# Minibinder variants against an ArsR family regulator

The target is an ArsR family transcriptional regulator from unclassified Candidatus Bathyarchaeota.

Target sequence: MFLKQLSKEKRNILELLWRMNRPVDLEKIVQETGLKTRSIIVHLSTLKKMGYVSMTDEGLYSVTDKGKEALGLSKIDRDLAIRLLSKVPQERAFHFYIEVDKPLMVSADSLTDFYEKIQNIDVKSIEFHTLRRDFELWIHFLGDVELAKRLRAFRESNLTGEELRRKIYEAVKSRCEELQRIVSSPLKAQS

Starting minibinder: LEELKRKLARLSAEFVATYEAWMANLKDDKLASRLGAKFSDLLDQMDVVFEQIGEAKIREAANQ

The predicted pose of the binder on its target:
């Protein structure tokens, strides 16, 4: 079976599934894309045959690791996971501001420290840094491109307030748990 | 694939330099605005390279 470049509609479906970050049913995909149901069924069948999408017995769809590769979101190996979970020196830590030139004197020196701080920091700081792209740029700087893109999607969705806080907190915490599982997996047990 | 990895390394180095300037300029909104456009361009270029790397990895896996 030869590889085929994705059509725009198939790419949009794959990106949607990645953005939702949970298994979703056909009705949700139709709602979010606005495409005809028959078109989406054909696209999903093709994406499933390509190995980019999986479906549960209950008819819920999600993106696979191969699908993420096609989106440019490479699988994280153990060495990268260890690095992403590591503390950084204070000069590379994230320093929270509430506005230009108004620092809160709070910093985060790791992704774990970051989501703990997000839970309690003034929401105005979260909104300021999100609009400025500071969070996604710092996470990119740490080397987690996929997580940075999730925060980019939150900004592009115009999330604000406590919903924005919650989305950032949950995404970063869930990512740290994923990274910890990669680091803690015994090589023999993975076979 | 190695050419793409070298291109990513060059873009990453420019990203790091720009990021350090960006974070140093949280005290001056004018500089933050100027650097924002540069970041948009850098991230767009890196996104393209990441996708090219992903496609190359899929192609190599299919050949093995």
């Amino acid at each position: 079976m030869f590889l085929k470049q994705l059509s725009k509609e198939k790419r949009n479906i794959l990106e949607l599934l990645w953005r939702m970050n949970r298994p979703v049913d056909l009705e949700k995909i139709v709602q979010e894309t606005g495409l005809k149901t028959r078109s989406i069924i054909v696209h999903l069948s093709t994406l499933k045959k390509m190995g980019y999408v999986s479906m549960t017995d209950e008819g819920l769809y999600s993106v696979t690791d191969k699908g993420k590769e096609a989106l440019g979101l490479s699988k994280i190996d153990r060495d990268l996971a260890i690095r992403l979970l590591s503390k950084v020196p204070q000069e590379r830590a994230f320093h929270f501001y509430i506005e230009v030139d108004k620092p809160l004197m709070v910093s985060a020196d790791s992704l774990t420290d970051f989501y703990e701080k997000i839970q309690n920091i003034d929401v105005k700081s979260i909104e300021f840094h999100t609009l400025r792209r500071d969070f996604e740029l710092w996470i990119h700087f740490l080397g987690d491109v996929e997580l940075a893109k999730r925060l980019r999607a939150f900004r592009e969705s115009n999330l604000t307030g406590e919903e924005l806080r919650r989305k950032i907190y949950e995404a970063v915490k869930s990512r740290c748990e994923e990274l910890q599982r990669i680091v803690s997996s015994p090589l023999k047990a993975q076979s | 694939l190695e050419e793409l990895k070298r291109k990513l390394a060059r873009l990453s180095a420019e990203f790091v330099a720009t990021y350090e300037a960006w974070m140093a300029n949280l005290k001056d909104d004018k500089l933050a605005s100027r650097l924002g456009a540069k970041f948009s361009d850098l991230l767009d270029q890196m996104d393209v390279v990441f996708e090219q790397i992903g496609e190359a990895k899929i192609r190599e896996a299919a050949n093995q």

All structures and binding outcomes here are computer predictions, not measurements.

## Step 1: Leu43Lys

Leu43Lys appears highly detrimental to predicted binding. In the parent, the best design so far, Leu43 sits on the second helix against the target's His140. The variant cannot be placed reliably, plausibly because a charged amine is costly to bury where leucine fits.

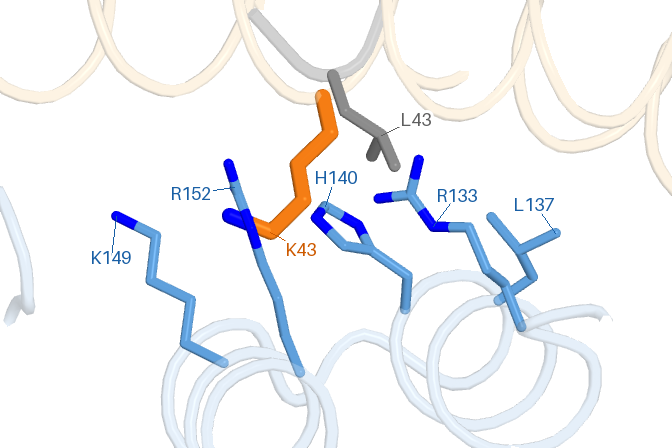
Leu43Lys overlaid on the parent's pose near target Leu137, His140 and Arg152, with the old side chain gray, the new one orange and target residues blue. These views use one predicted model apiece and draw its polar contacts as dashes; only those that persist from model to model count as bonds in the text.

## Step 2: Tyr19Val

In simulations of the complex, the Tyr19Val variant binds far less favorably than the parent. Tyr19, on the binder's first helix, covers the target's hydrophobic Leu137, Trp138 and Phe141. Valine is probably too short to span this patch, and no dependable complex emerges.

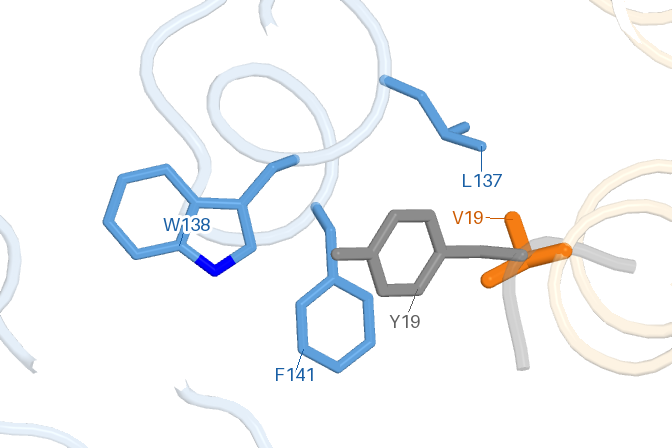
Tyr19Val beside target Leu137, Trp138 and Phe141.

## Step 3: Asp29Ile and Leu43Lys

Were the binder to take on Asp29Ile and Leu43Lys, the expected result would be a large loss of binding. The parent's Asp29, early in the second helix, touches target Val100, and its Leu43 meets target His140. The variant's placement is uncertain. Leu43Lys alone already does comparable harm, so the effect of Asp29Ile remains unknown.

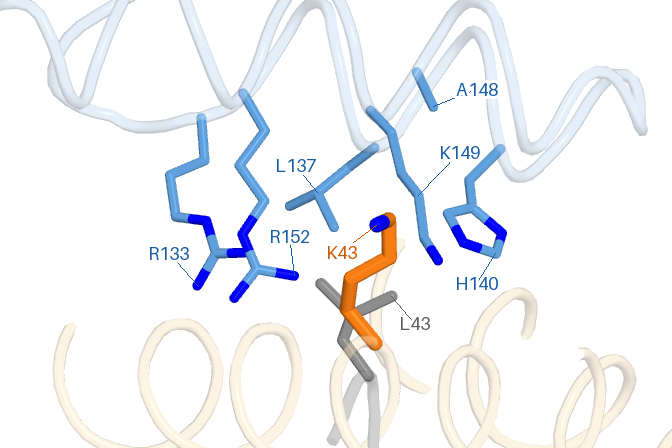
Leu43Lys overlaid on the parent's pose among target Leu137, His140, Ala148 and Lys149.

## Step 4: Met46Lys

For Met46Lys, the computed verdict is detrimental. The binder's Met46 lies one turn beyond Leu43 and also rests on target His140. Lysine yields no trustworthy bound structure. This stretch seems to prefer nonpolar side chains to lysine, though the penalty is smaller than at position 43.

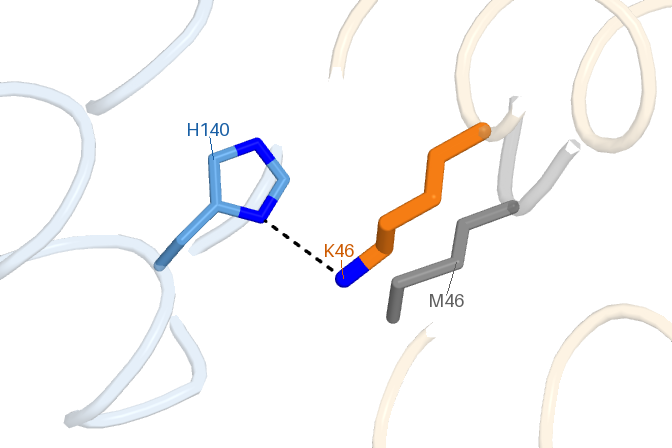
Met46Lys next to target His140.

## Step 5: Asp47Glu

Asp47Glu appears very damaging to modelled binding. The parent's Asp47, midway along the second helix, forms salt bridges with target Lys149 and Arg152. Glutamate keeps the charge but adds a methylene, so reach may matter, although the variant's structure is too uncertain to confirm this.

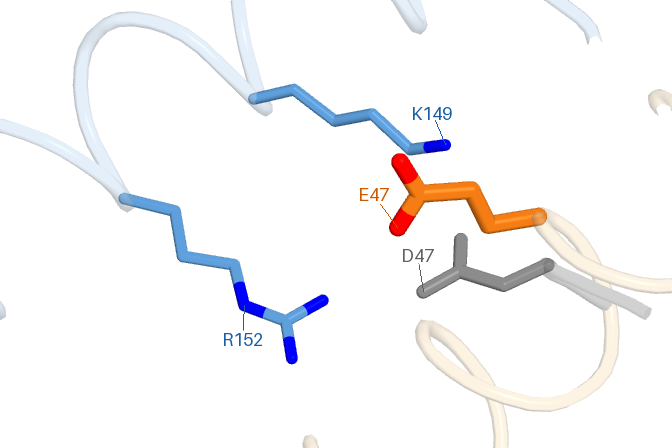
Asp47Glu overlaid on the parent's pose beside target Lys149 and Arg152.

## Step 6: Phe50Arg

In the simulated complex, the Phe50Arg variant binds far more favorably than the parent and replaces it. Both side chains lie against target Gly72 and Val145. Elsewhere, binder Glu55 reaches target Lys4 and Gln5, while binder Trp22 and Leu26 lose contact with target Arg132, and binder Met46 leaves target His140. These changes do not readily explain so large a gain.

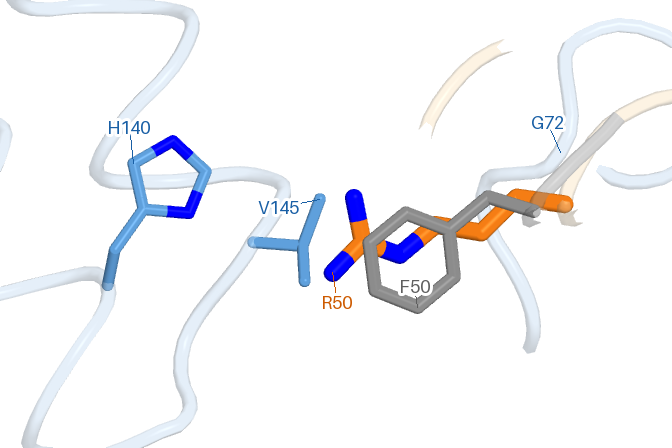
Phe50Arg among target Gly72, His140 and Val145.

## Step 7: Phe39Gln and Glu55Met

Adding Phe39Gln and Glu55Met is predicted to improve binding, and both second-helix mutations are carried forward. Gln39 keeps phenylalanine's contact with target Leu137, while position 55 moves from target Lys4 and Gln5 to Ala70. Binder Asp44 gains a salt bridge with target Arg133, which binder Ser40 now touches without its former hydrogen bond. This step alone cannot divide the credit.

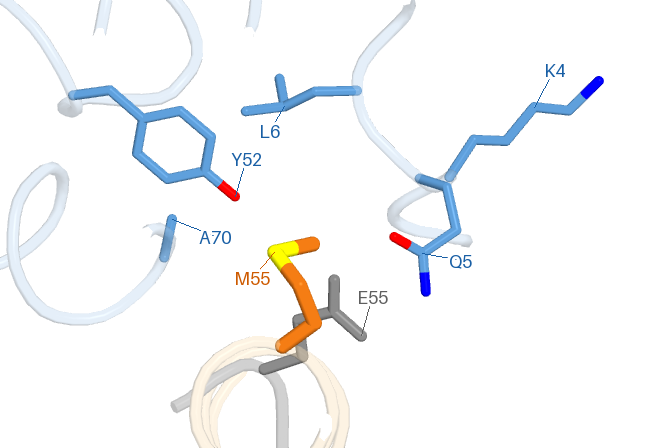
Glu55Met near target Lys4, Gln5, Leu6 and Ala70.

## Step 8: Arg50Gln

The prediction for Arg50Gln comes out unfavorable. In the current parent, Arg50 contacts target Gly72, His140 and Val145 and hydrogen-bonds to the histidine. Glutamine only grazes Gly72 and Val145, suggesting that it is too short to fill this site.

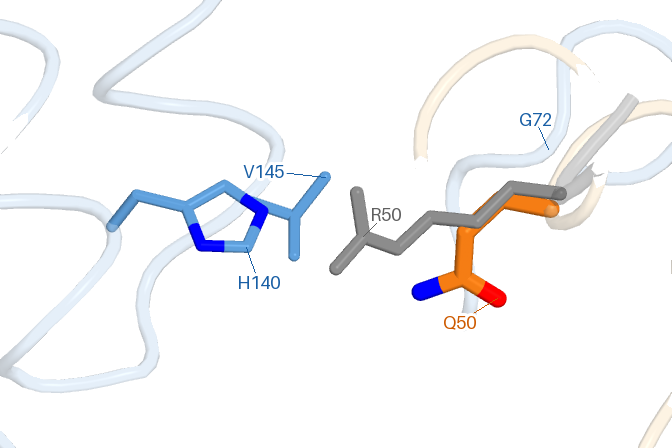
Arg50Gln with target Gly72, His140 and Val145.

## Step 9: Gly54Tyr

Gly54Tyr appears strongly detrimental to computed binding. Gly54, late in the binder's second helix, only brushes target Glu69. Tyrosine presses against target Glu69 and Ala70 and hydrogen-bonds to Tyr52, but the binder shifts and its Asp44 loses the salt bridge to target Arg133. Despite the new contacts, the ring probably prevents the helix from seating as before.

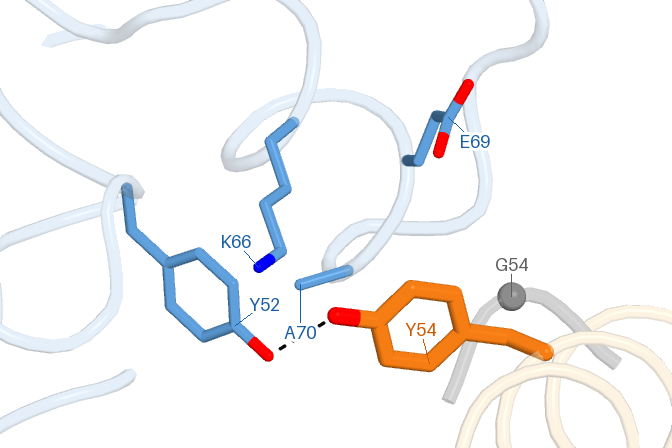
Gly54Tyr beside target Tyr52, Lys66, Glu69 and Ala70.

## Step 10: Asp47Arg

In simulation, the Asp47Arg variant binds much less favorably than the parent. Asp47 touches target Lys149 and pairs with Arg152, whereas arginine finds no lasting partner. The bridge from binder Asp44 to target Arg133 also disappears. Repulsion from this basic patch is likely, and together with the glutamate result it suggests that both charge and length matter.

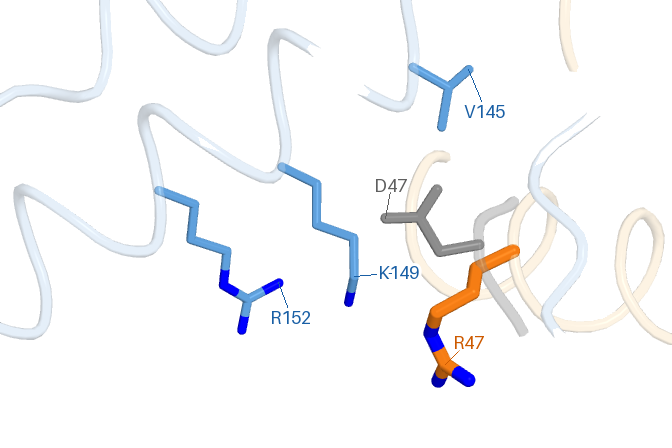
Asp47Arg near target Val145, Lys149 and Arg152.

## Step 11: Met55Glu

Were the binder to take on Met55Glu, essentially no change in binding would be expected, so Met55 stays. The reversion exchanges packing against target Ala70 for a salt bridge with target Arg11. Because this variant keeps Gln39 and matches the parent, the gain in step 7 probably comes from Phe39Gln.

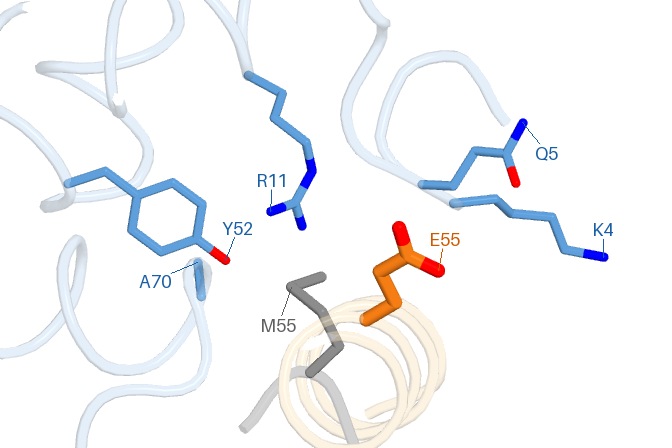
Met55Glu near target Gln5, Arg11 and Ala70.

## Step 12: Asp44Tyr

The computed verdict on Asp44Tyr is inconsequential, and the parent stands. Asp44, on the second helix, forms salt bridges with target Arg133 and Arg152, while tyrosine holds no stable contact. Either those bridges contribute little, or new packing of the first helix against target Leu137 and Phe141 compensates.

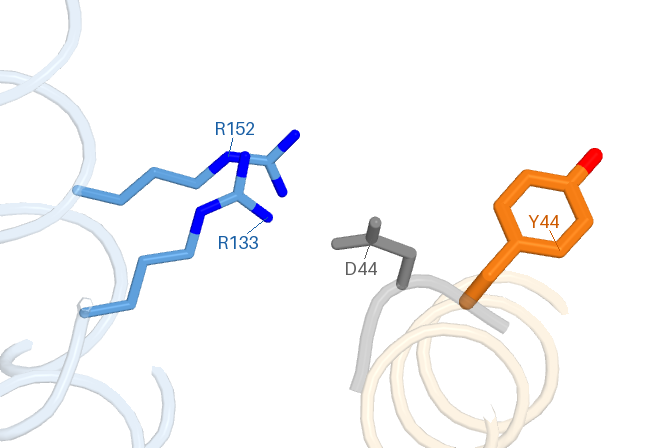
Asp44Tyr beside target Arg133 and Arg152.

## Step 13: Arg50Lys

Arg50Lys appears to weaken predicted binding sharply. Lysine retains the positive charge, the contacts with target Gly72 and Val145, and a hydrogen bond to target His140, but no longer packs against that histidine. Arginine's broad, flat guanidinium group may supply a fit that a small amine cannot.

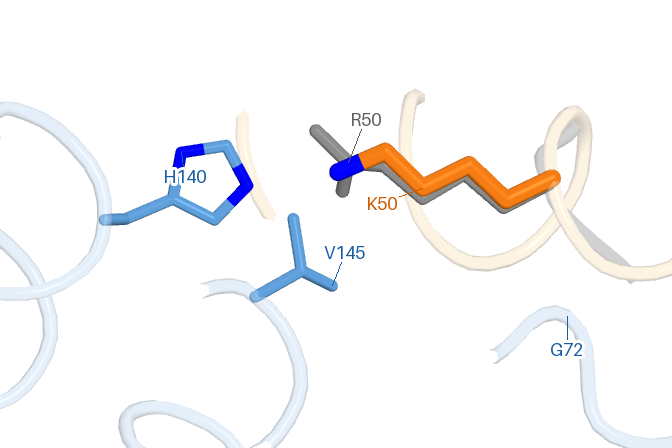
Arg50Lys among target Gly72, His140 and Val145.

## Step 14: Arg50Ile

Modelled with the target, the Arg50Ile variant binds far less favorably than the parent. Isoleucine lacks both the reach and the hydrogen-bond donors that arginine presents to target His140, and no reliable arrangement is found. As with phenylalanine, hydrophobicity alone seems insufficient here.

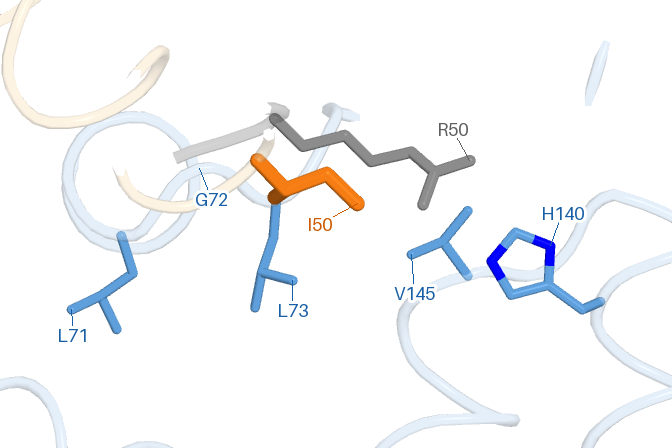
Arg50Ile near target Leu71, Gly72, Leu73, His140 and Val145.

## Step 15: Met55Ala

Introducing Met55Ala would leave predicted binding about the same, and the mutation is not kept. Alanine gives up methionine's contact with target Ala70 and makes no persistent replacement. With methionine, glutamate and alanine performing alike, binder position 55 looks peripheral.

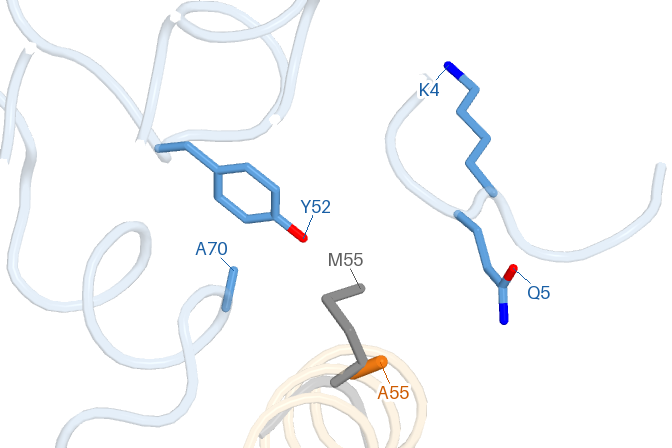
Met55Ala with target Lys4, Gln5, Tyr52 and Ala70.

## Step 16: Gly54Gln

For Gly54Gln, the predicted verdict is severely detrimental. Where glycine skims target Glu69, glutamine adds only glancing contact with Ala70 and Gly72. Meanwhile binder Arg50 loses its packing against target Gly72 and His140, and binder Glu51 leaves target Leu71. Like tyrosine, glutamine seems to disturb the fit by taking up space.

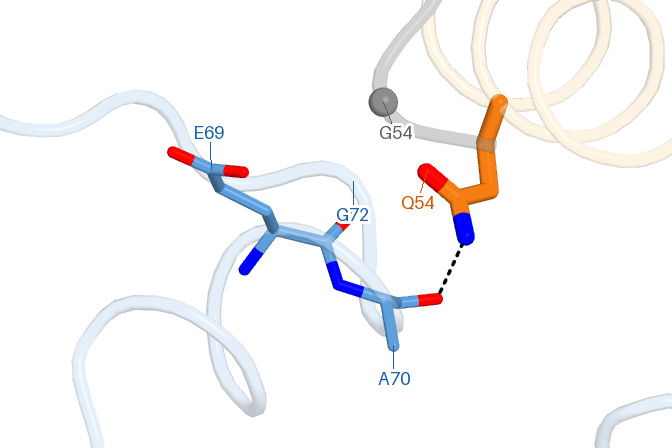
Gly54Gln beside target Glu69, Ala70 and Gly72.

## Step 17: Gly36His

Gly36His appears beneficial to predicted binding and joins the parent. Gly36, on the second helix, has no consistent contact with the target. Histidine lies against target Arg132 and Leu137 and hydrogen-bonds to Asp134 and the Arg132 backbone. Binder Glu20 also gains contact with target Phe141. The imidazole ring probably fills unused space while satisfying polar groups at the edge of the hydrophobic patch.

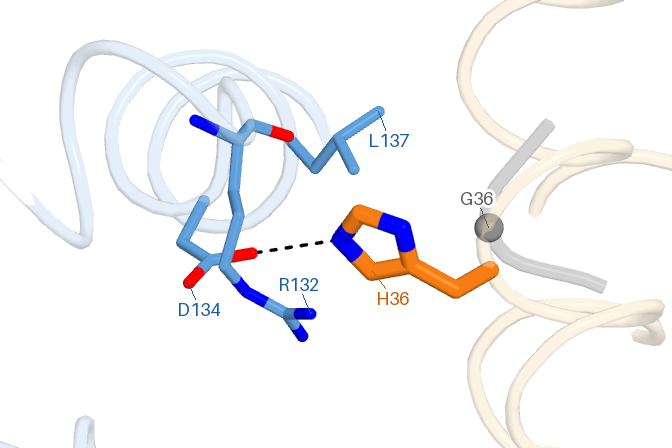
Gly36His among target Arg132, Asp134 and Leu137.

## Step 18: Gln39Ala

In simulations, the Gln39Ala variant binds about as favorably as the parent, which keeps Gln39. Alanine scarcely reaches target Leu137, where glutamine rests, and binder Trp22 gains contact with that leucine as binder His36 loses it. The earlier benefit at position 39 may therefore reflect removing phenylalanine more than adding glutamine.

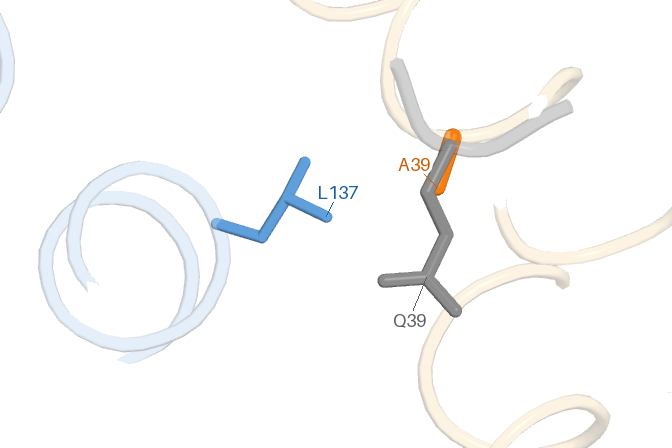
Gln39Ala next to target Leu137.

## The resulting design

The best design carries Gly36His, Phe39Gln, Phe50Arg and Glu55Met. Its predicted binding is far better than that of the starting design, and its interface is modelled with confidence.

Final sequence: LEELKRKLARLSAEFVATYEAWMANLKDDKLASRLHAKQSDLLDQMDVVREQIGMAKIREAANQ

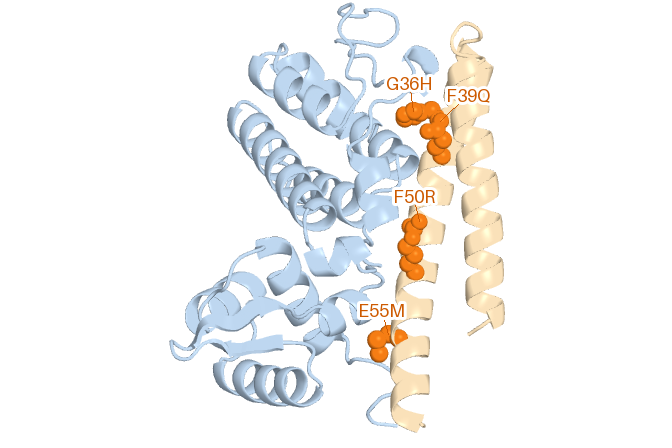
The whole final complex, with the target pale blue, the binder pale orange and side chains that differ from the start as orange spheres.

## What this target wants from a binder

The predictions favor hydrophobic cover over the target helix bearing Leu137, Trp138, His140 and Phe141. On the binder, that means a large aromatic at position 19 and nonpolar side chains at 43 and 46. Binder Phe15 shares this surface but is untested.

Around that core, the predictions favor three specific binder residues: arginine at 50 against target Gly72, His140 and Val145, a short acidic aspartate at 47 facing target Lys149 and Arg152, and histidine at 36 reaching target Arg132 and Asp134. Binder position 54 does best as glycine among the residues tried, and 39 accepts glutamine or alanine. Positions 44 and 55 tolerate the substitutions tested and look like the safest to vary.

The predictions disfavor lysine at binder position 43 or 46, valine at 19, bulk at 54 and probably phenylalanine at 39. They also warn against assuming that a matching charge is enough, since Asp47Glu and Arg50Lys each bring a large loss of computed binding.